# Fitting a Helical Minibinder to a Mosquito Rhodanese Domain

A protein surface that mixes exposed hydrocarbon with charged side chains poses a double problem. A binder must cover the nonpolar patches closely, yet any polar group it strips of water needs a new partner. The site on this target, a rhodanese domain-containing protein from mosquitoes (Culicidae), offered such a mixture, with leucines and a proline among lysines, arginines and glutamates.

Target sequence: MSIATYEEVLDLPNHPEKLLIDVRGVDEVASTGAIPTAINIPLPTVERALQLPADEFKAKYGRDKPTPETEVIFSCKLGGRAQTATNTALGLGFTNAKNYKGSWTEWAAKQGK

Starting minibinder, 68 residues: DEFKKEVRKIMEELLEDQAKYTALYLSILRFMRKKGASEEAIARFEALDREVQKKFDETHEFLQSLLQ

Computed backbone of the complex, before any changes:
């Protein structure tokens, strides 16, 4: 099972070809802020979102729809929901899906929050 | 120390349990939608999930406090 590290997530602004998806609820992200480059797709919506036509995905989330080869990284608060999202994406054929297991909790701690 | 090592191990197990629960939740939600469950039933089930996720958060926070 592929795990993304804090360092890989920190470097994401240098990698526009990669996609970070925060699967927390909208209110959770509004409360804490987001990891840079992340788009927010609440977990119950992830499967449907990844099956949207590319133009609809871009219209809704502001980013190009990932291809099967895209390194898609999922995060949440603790890592558990993100693991489920990663498994969902793998089952849909996104073979480079990863879990940022440390998620928001690790990010905030290392960012001095 | 040995106590804190055990607490960290339990925290890893908690995250594994959260992932398993979440997968089950999504599987049930998908089944409900496939069978045409009402929007009200879907919303109530999603509300129950939010409560369960809060409990995972609270348990994790408690365990983390034991590492201080």
């Amino acid at each position: 099972m592929s795990i993304a590290t804090y360092e890989e997530v920190l470097d994401l602004p240098n990698h526009p070809e990669k996609l970070l998806i925060d699967v927390r609820g909208v209110d959770e992200v509004a409360s804490t802020g987001a990891i840079p480059t992340a788009i927010n797709i609440p977990l119950p919506t992830v499967e449907r979102a990844l099956q949207l036509p590319a133009d609809e995905f871009k219209a809704k989330y502001g980013r190009d729809k990932p291809t099967p080869e895209t390194e898609v990284i999922f995060s949440c608060k603790l890592g558990g929901r993100a693991q489920t999202a990663t498994n969902t994406a793998l089952g849909l054929g996104f073979t480079n899906a990863k879990n940022y297991k440390g998620s928001w909790t690790e990010w905030a701690a290392k960012q001095g929050k | 120390d040995e106590f804190k090592k055990e607490v960290r191990k339990i925290m890893e197990e908690l995250l594994e349990d959260q992932a398993k629960y979440t997968a089950l939740y999504l599987s049930i939600l998908r089944f409900m939608r496939k069978k045409g469950a009402s929007e009200e039933a879907i919303a109530r089930f999603e509300a129950l999930d939010r409560e369960v996720q809060k409990k995972f958060d609270e348990t994790h926070e408690f365990l983390q406090s034991l590492l201080q």

All structures and binding effects described here were predicted by computation, and none was measured. Each variant made one substitution in the reference, meaning the best design up to that point.

## 1. Tyr25 to Phe

Predicted affinity after changing Tyr25 to Phe stood above that of the starting design. The tyrosine, in the binder's first helix, had made no lasting contact with the target, whereas phenylalanine rested against target Pro44. Aromatic rings pair well with proline, and removing the hydroxyl probably made this ring easier to bury. The variant became the reference.

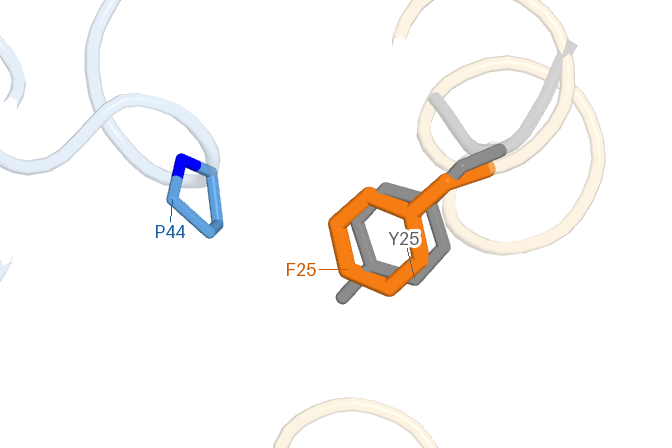
Tyr25 to Phe beside target Pro44, with the old side chain in gray, the new one in orange and the target in blue. The close-ups each come from a single predicted structure, whose polar contacts are dashed; the discussion ignores those that don't recur across predictions.

## 2. Leu29 to Phe

When the binder carried Leu29 to Phe, its predicted affinity fell sharply. Leucine, one turn further along the first helix, had only grazed target Pro44, and with phenylalanine no reliable complex emerged. A second rigid ring may have been too bulky beside the proline. Leu29 stayed.

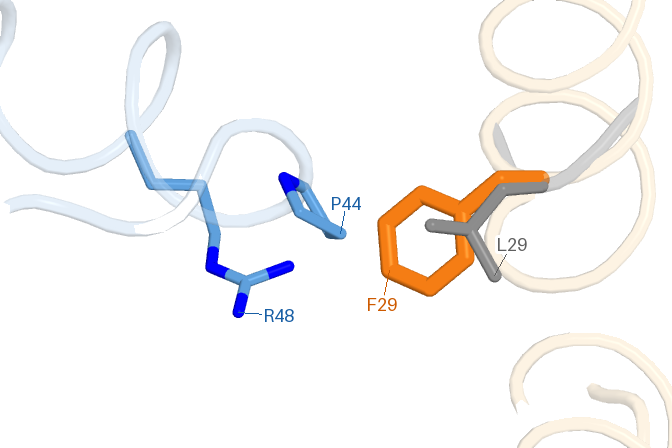
Leu29 to Phe, with target Pro44 and Arg48.

## 3. His60 to Phe

Once His60 to Phe was introduced, binding was expected to decrease relative to the reference. Both rings lay against target Leu78 from the binder's second helix, but the variant lost the hydrogen bond from binder Gln18 to the backbone of target Gly80. The larger ring may have shifted the binder on this target loop, and it was not kept.

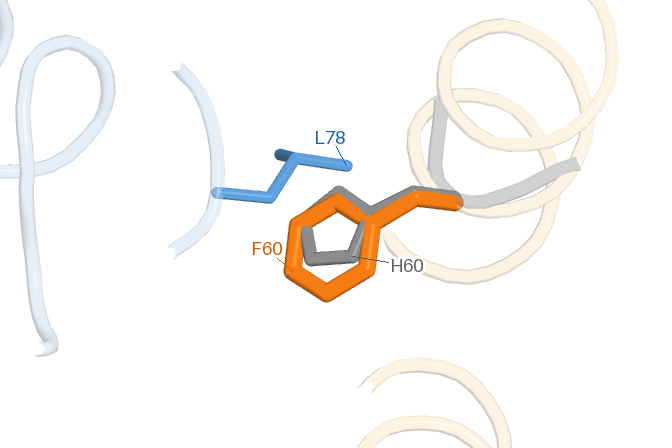
His60 to Phe, with target Leu78.

## 4. Arg30 to Val

With Arg30 to Val, the modelled complex seemed far more loosely bound. Arginine had reached from the first helix to form a salt bridge with target Glu47, while the valine variant could not be placed with confidence. Valine is short, uncharged and less suited to helices, any of which could have contributed. The reference was unchanged.

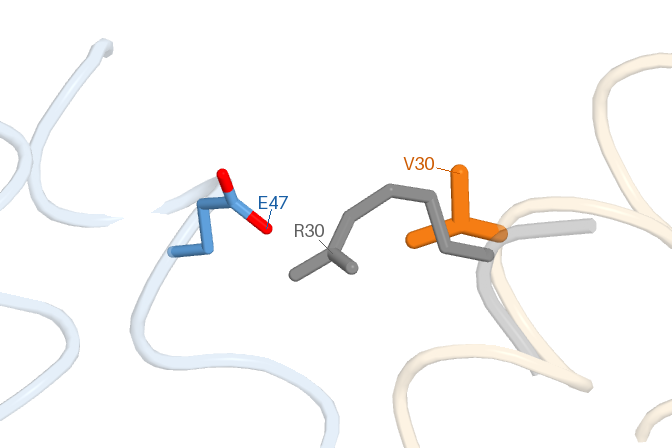
Arg30 to Val, with target Glu47.

## 5. Arg30 to His

Changing Arg30 to His diminished predicted binding. Histidine only brushed target Glu47 where arginine had formed a salt bridge, and binder Gln18 lost its hydrogen bond to target Gly80. Since histidine is shorter and mostly neutral, both substitutions here suggested a need for reach and positive charge. Arg30 was retained.

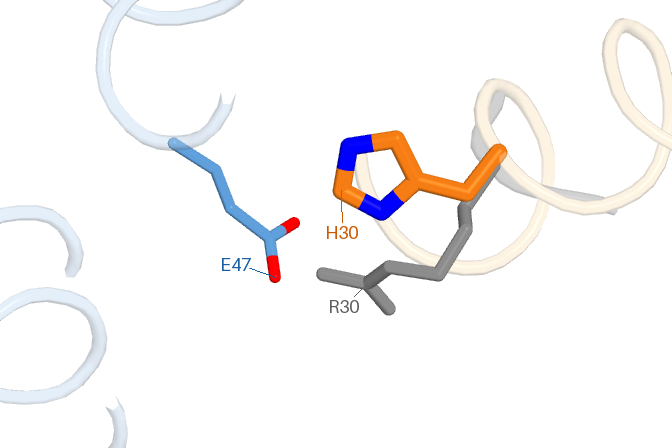
Arg30 to His, with target Glu47.

## 6. Asp57 to Asn

Relative to the reference, Asp57 to Asn was predicted to strongly disfavor complex formation. This second-helix aspartate had lain against target Lys77 in a salt bridge, though it also sat near the like charge of target Glu28. Asparagine, similar in shape but neutral, gave no dependable binding arrangement. The attraction apparently mattered more than the repulsion, and Asp57 stayed.

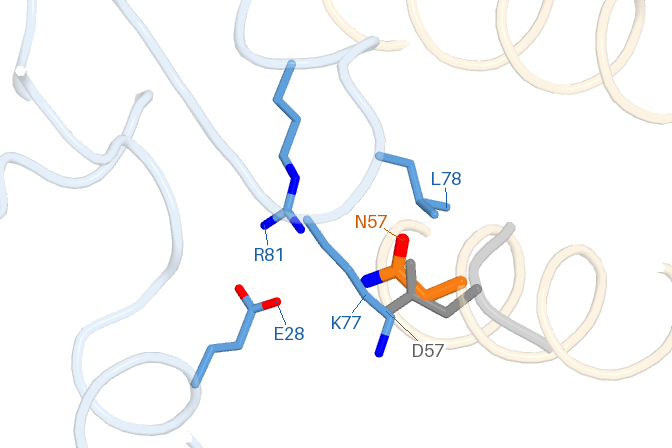
Asp57 to Asn, with target Glu28, Lys77, Leu78 and Arg81.

## 7. His60 to Val

Computed affinity after His60 to Val stood below that of the reference. Valine still touched target Leu78. Binder Asp57 gained contact with that leucine and switched its salt bridge from target Lys77 to target Arg81, while binder Glu61 settled against the lysine. These gains apparently did not offset the losses, which again included binder Gln18's hydrogen bond. The variant was set aside.

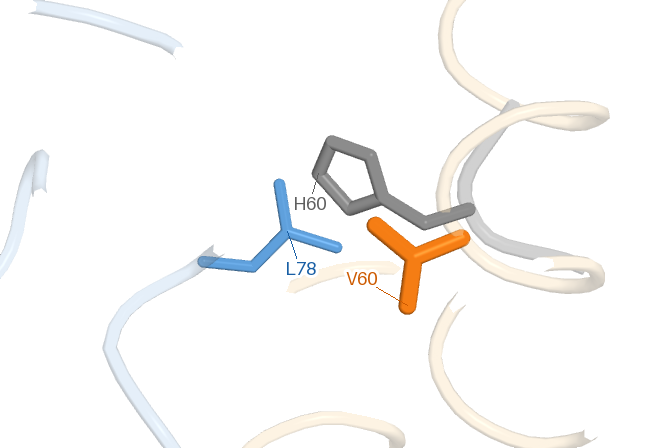
His60 to Val, with target Leu78.

## 8. Phe45 to Leu

When the binder carried Phe45 to Leu, its predicted affinity rose. Neither side chain at this second-helix position made consistent contact with the target, so the contacts did not explain the gain. Leucine may have altered how the binder's own helices fitted together. This variant, which also carried Phe25, became the reference.

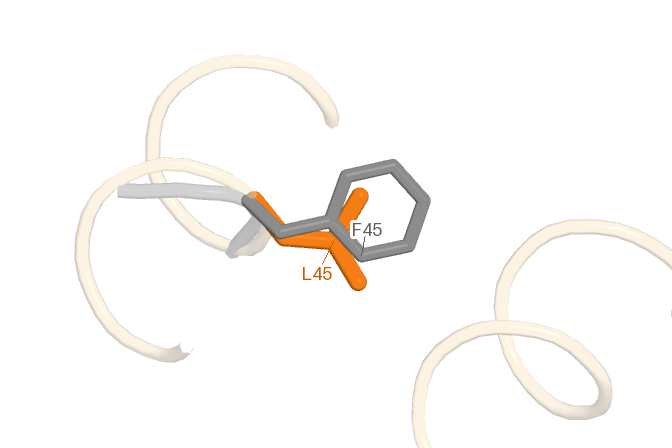
Phe45 to Leu, with no target residue near enough to be drawn.

## 9. Thr22 to Met

Once Thr22 to Met was introduced, binding was expected to decrease steeply. Threonine, in the first helix, had nestled among target Leu43, Arg81 and Thr84, whereas methionine yielded no trustworthy complex. The longer side chain probably lacked room there, and it was not adopted.

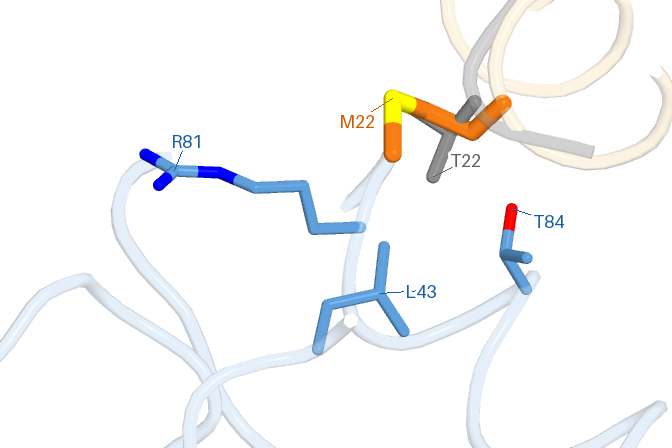
Thr22 to Met, with target Leu43, Arg81 and Thr84.

## 10. His60 to Leu

With His60 to Leu, the modelled complex seemed more loosely bound. Leucine preserved the contact with target Leu78. Binder Asp57 gained contact with that residue and a salt bridge to target Arg81, and binder Glu61 leaned on target Lys77. However, binder Gln18 lost its hydrogen bond, and binder Ala19 and Thr22 parted from target Gln83 and Arg81, respectively.

All three nonpolar replacements had thus cost the same hydrogen bond, suggesting that histidine helped keep the first helix seated. His60 stayed.

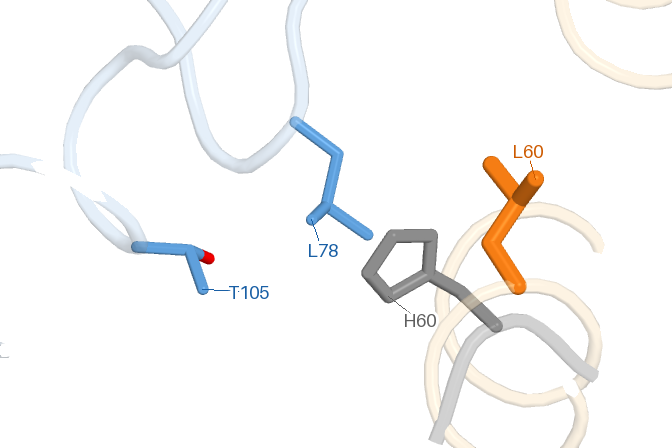
His60 to Leu, with target Leu78 and Thr105.

## 11. Ala19 to Lys

Changing Ala19 to Lys greatly diminished predicted binding. This first-helix alanine had touched target Gln83 while its backbone formed a hydrogen bond with target Thr84. With lysine, the binder's placement became uncertain. So close a backbone approach probably left little space for a long, charged side chain. Ala19 was retained.

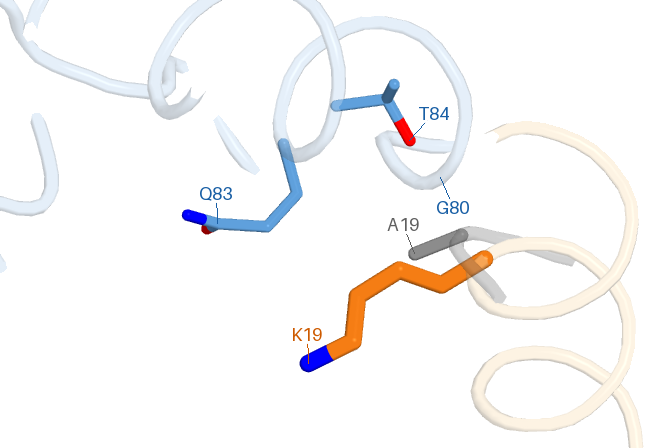
Ala19 to Lys, with target Gly80, Gln83 and Thr84.

## 12. Arg33 to Gln

Relative to the reference, Arg33 to Gln was predicted to leave complex formation essentially unaffected. Arginine, late in the first helix, had placed its positive charge near target Arg48, and glutamine replaced that pairing with a hydrogen bond. Water may have screened the repulsion and competed for the new bond, leaving little net change. The substitution was not carried forward.

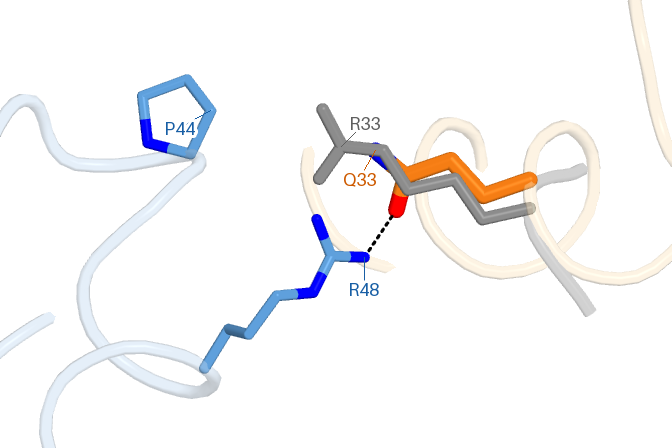
Arg33 to Gln, with target Pro44 and Arg48.

## 13. Leu15 to Ala

Predicted affinity after Leu15 to Ala stood far below that of the reference. This first-helix leucine had lain against target Leu78, and trimming it left no convincing bound structure. Two leucines in contact shield each other from water, which alanine was probably too short to do. Leu15 stayed.

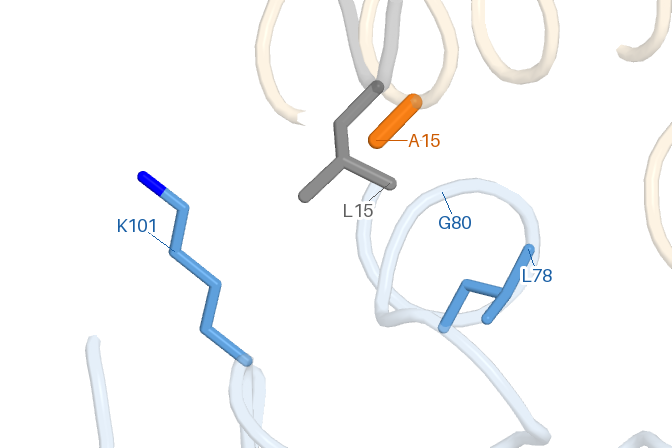
Leu15 to Ala, with target Leu78, Gly80 and Lys101.

## 14. Gln53 to Met

When the binder carried Gln53 to Met, its predicted affinity held roughly steady. Both side chains reached from the second helix to lie against target Arg81, suggesting that this contact depended more on length than on polarity. Binder Thr22 gained a hydrogen bond to target Thr84 without evident benefit. The reference kept Gln53.

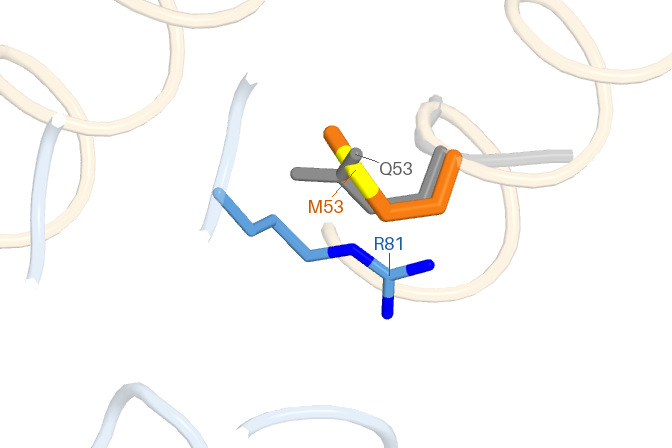
Gln53 to Met, with target Arg81.

## 15. Thr22 to Ser

Once Thr22 to Ser was introduced, binding was expected to increase relative to the reference. Serine kept the contact with target Thr84 but gave up those with target Leu43 and Arg81, so contacts alone did not explain the gain. Taken with the methionine result, this suggested a crowded spot where losing a methyl group eased the fit. Ser22 joined Phe25 and Leu45 in the new reference.

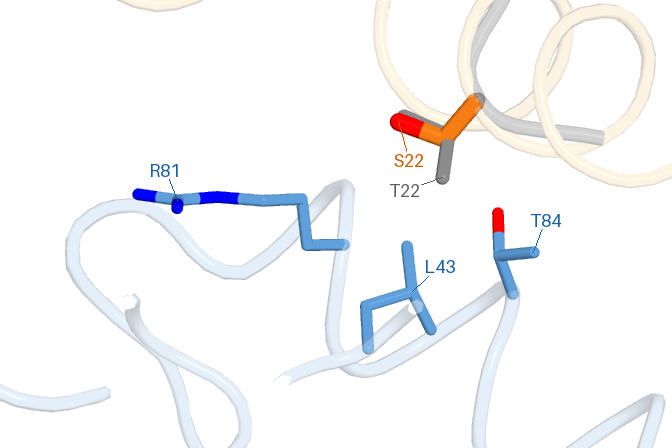
Thr22 to Ser, with target Leu43, Arg81 and Thr84.

## 16. Ala19 to Leu

With Ala19 to Leu, the modelled complex seemed much more loosely bound. Leucine kept alanine's contact with target Gln83 and its backbone hydrogen bond to target Thr84, but no longer touched target Gly80. Binder Gln18 lost both its contact and its hydrogen bond with that glycine, and binder Asp57 lost its salt bridge to target Lys77.

Elsewhere, binder Arg33 met target Arg48, binder Glu46 met target Pro44, and binder Arg50 formed a salt bridge with target Asp27. The added bulk may have tilted the binder away from the glycine's loop, in keeping with the crowding inferred for lysine. Ala19 stayed.

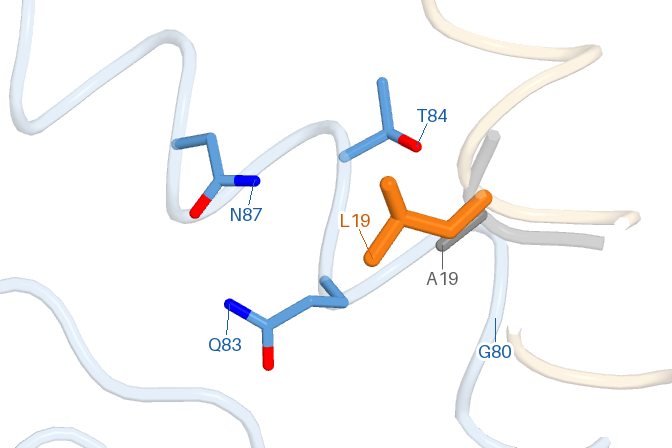
Ala19 to Leu, with target Gly80, Gln83, Thr84 and Asn87.

## The resulting design

The best design combined Tyr25 to Phe, Phe45 to Leu and Thr22 to Ser. It was predicted to bind far better than the starting design, and its interface was modelled with confidence.

Final sequence: DEFKKEVRKIMEELLEDQAKYSALFLSILRFMRKKGASEEAIARLEALDREVQKKFDETHEFLQSLLQ

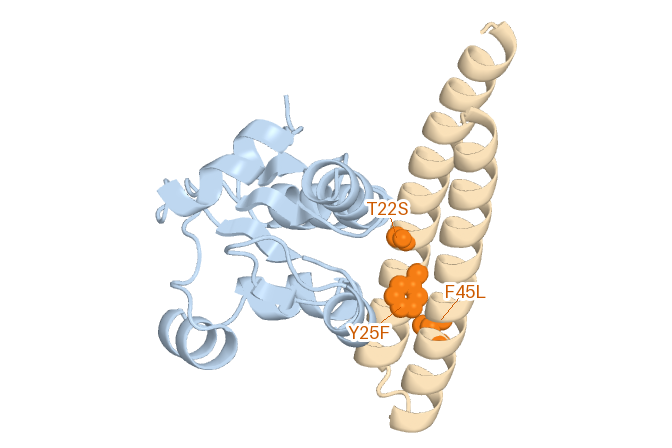
The whole final complex, with the target in pale blue, the binder in pale orange and the side chains that differ from the start as orange spheres.

## What this target wanted from a binder

The predictions favored a close fit against the target loop bearing Lys77 and Leu78. Binder Leu15 and His60 covered the leucine, binder Gln18 bonded to the backbone of nearby target Gly80, and binder Asp57 supplied a negative charge for the lysine. They also favored a long, positive side chain at binder position 30, opposite target Glu47. Binder Glu12 paired with target Lys101 and binder Leu26 touched target Leu43, although neither position was varied.

Size preferences were local. Near target Thr84, the predictions favored small binder residues, alanine at 19 and serine at 22. Over target Pro44, they favored phenylalanine at 25 with leucine at 29, and away from the interface, leucine at 45. Binder positions 33 and 53 each tolerated the one alternative tried.

The predictions argued against adding bulk at binder positions 19, 22 or 29, shortening Leu15, removing the charge of Arg30 or Asp57, and making His60 nonpolar. New contacts alone were a poor guide: every variant seen to lose the hydrogen bond from binder Gln18 to target Gly80 had weaker predicted binding, whatever it gained elsewhere.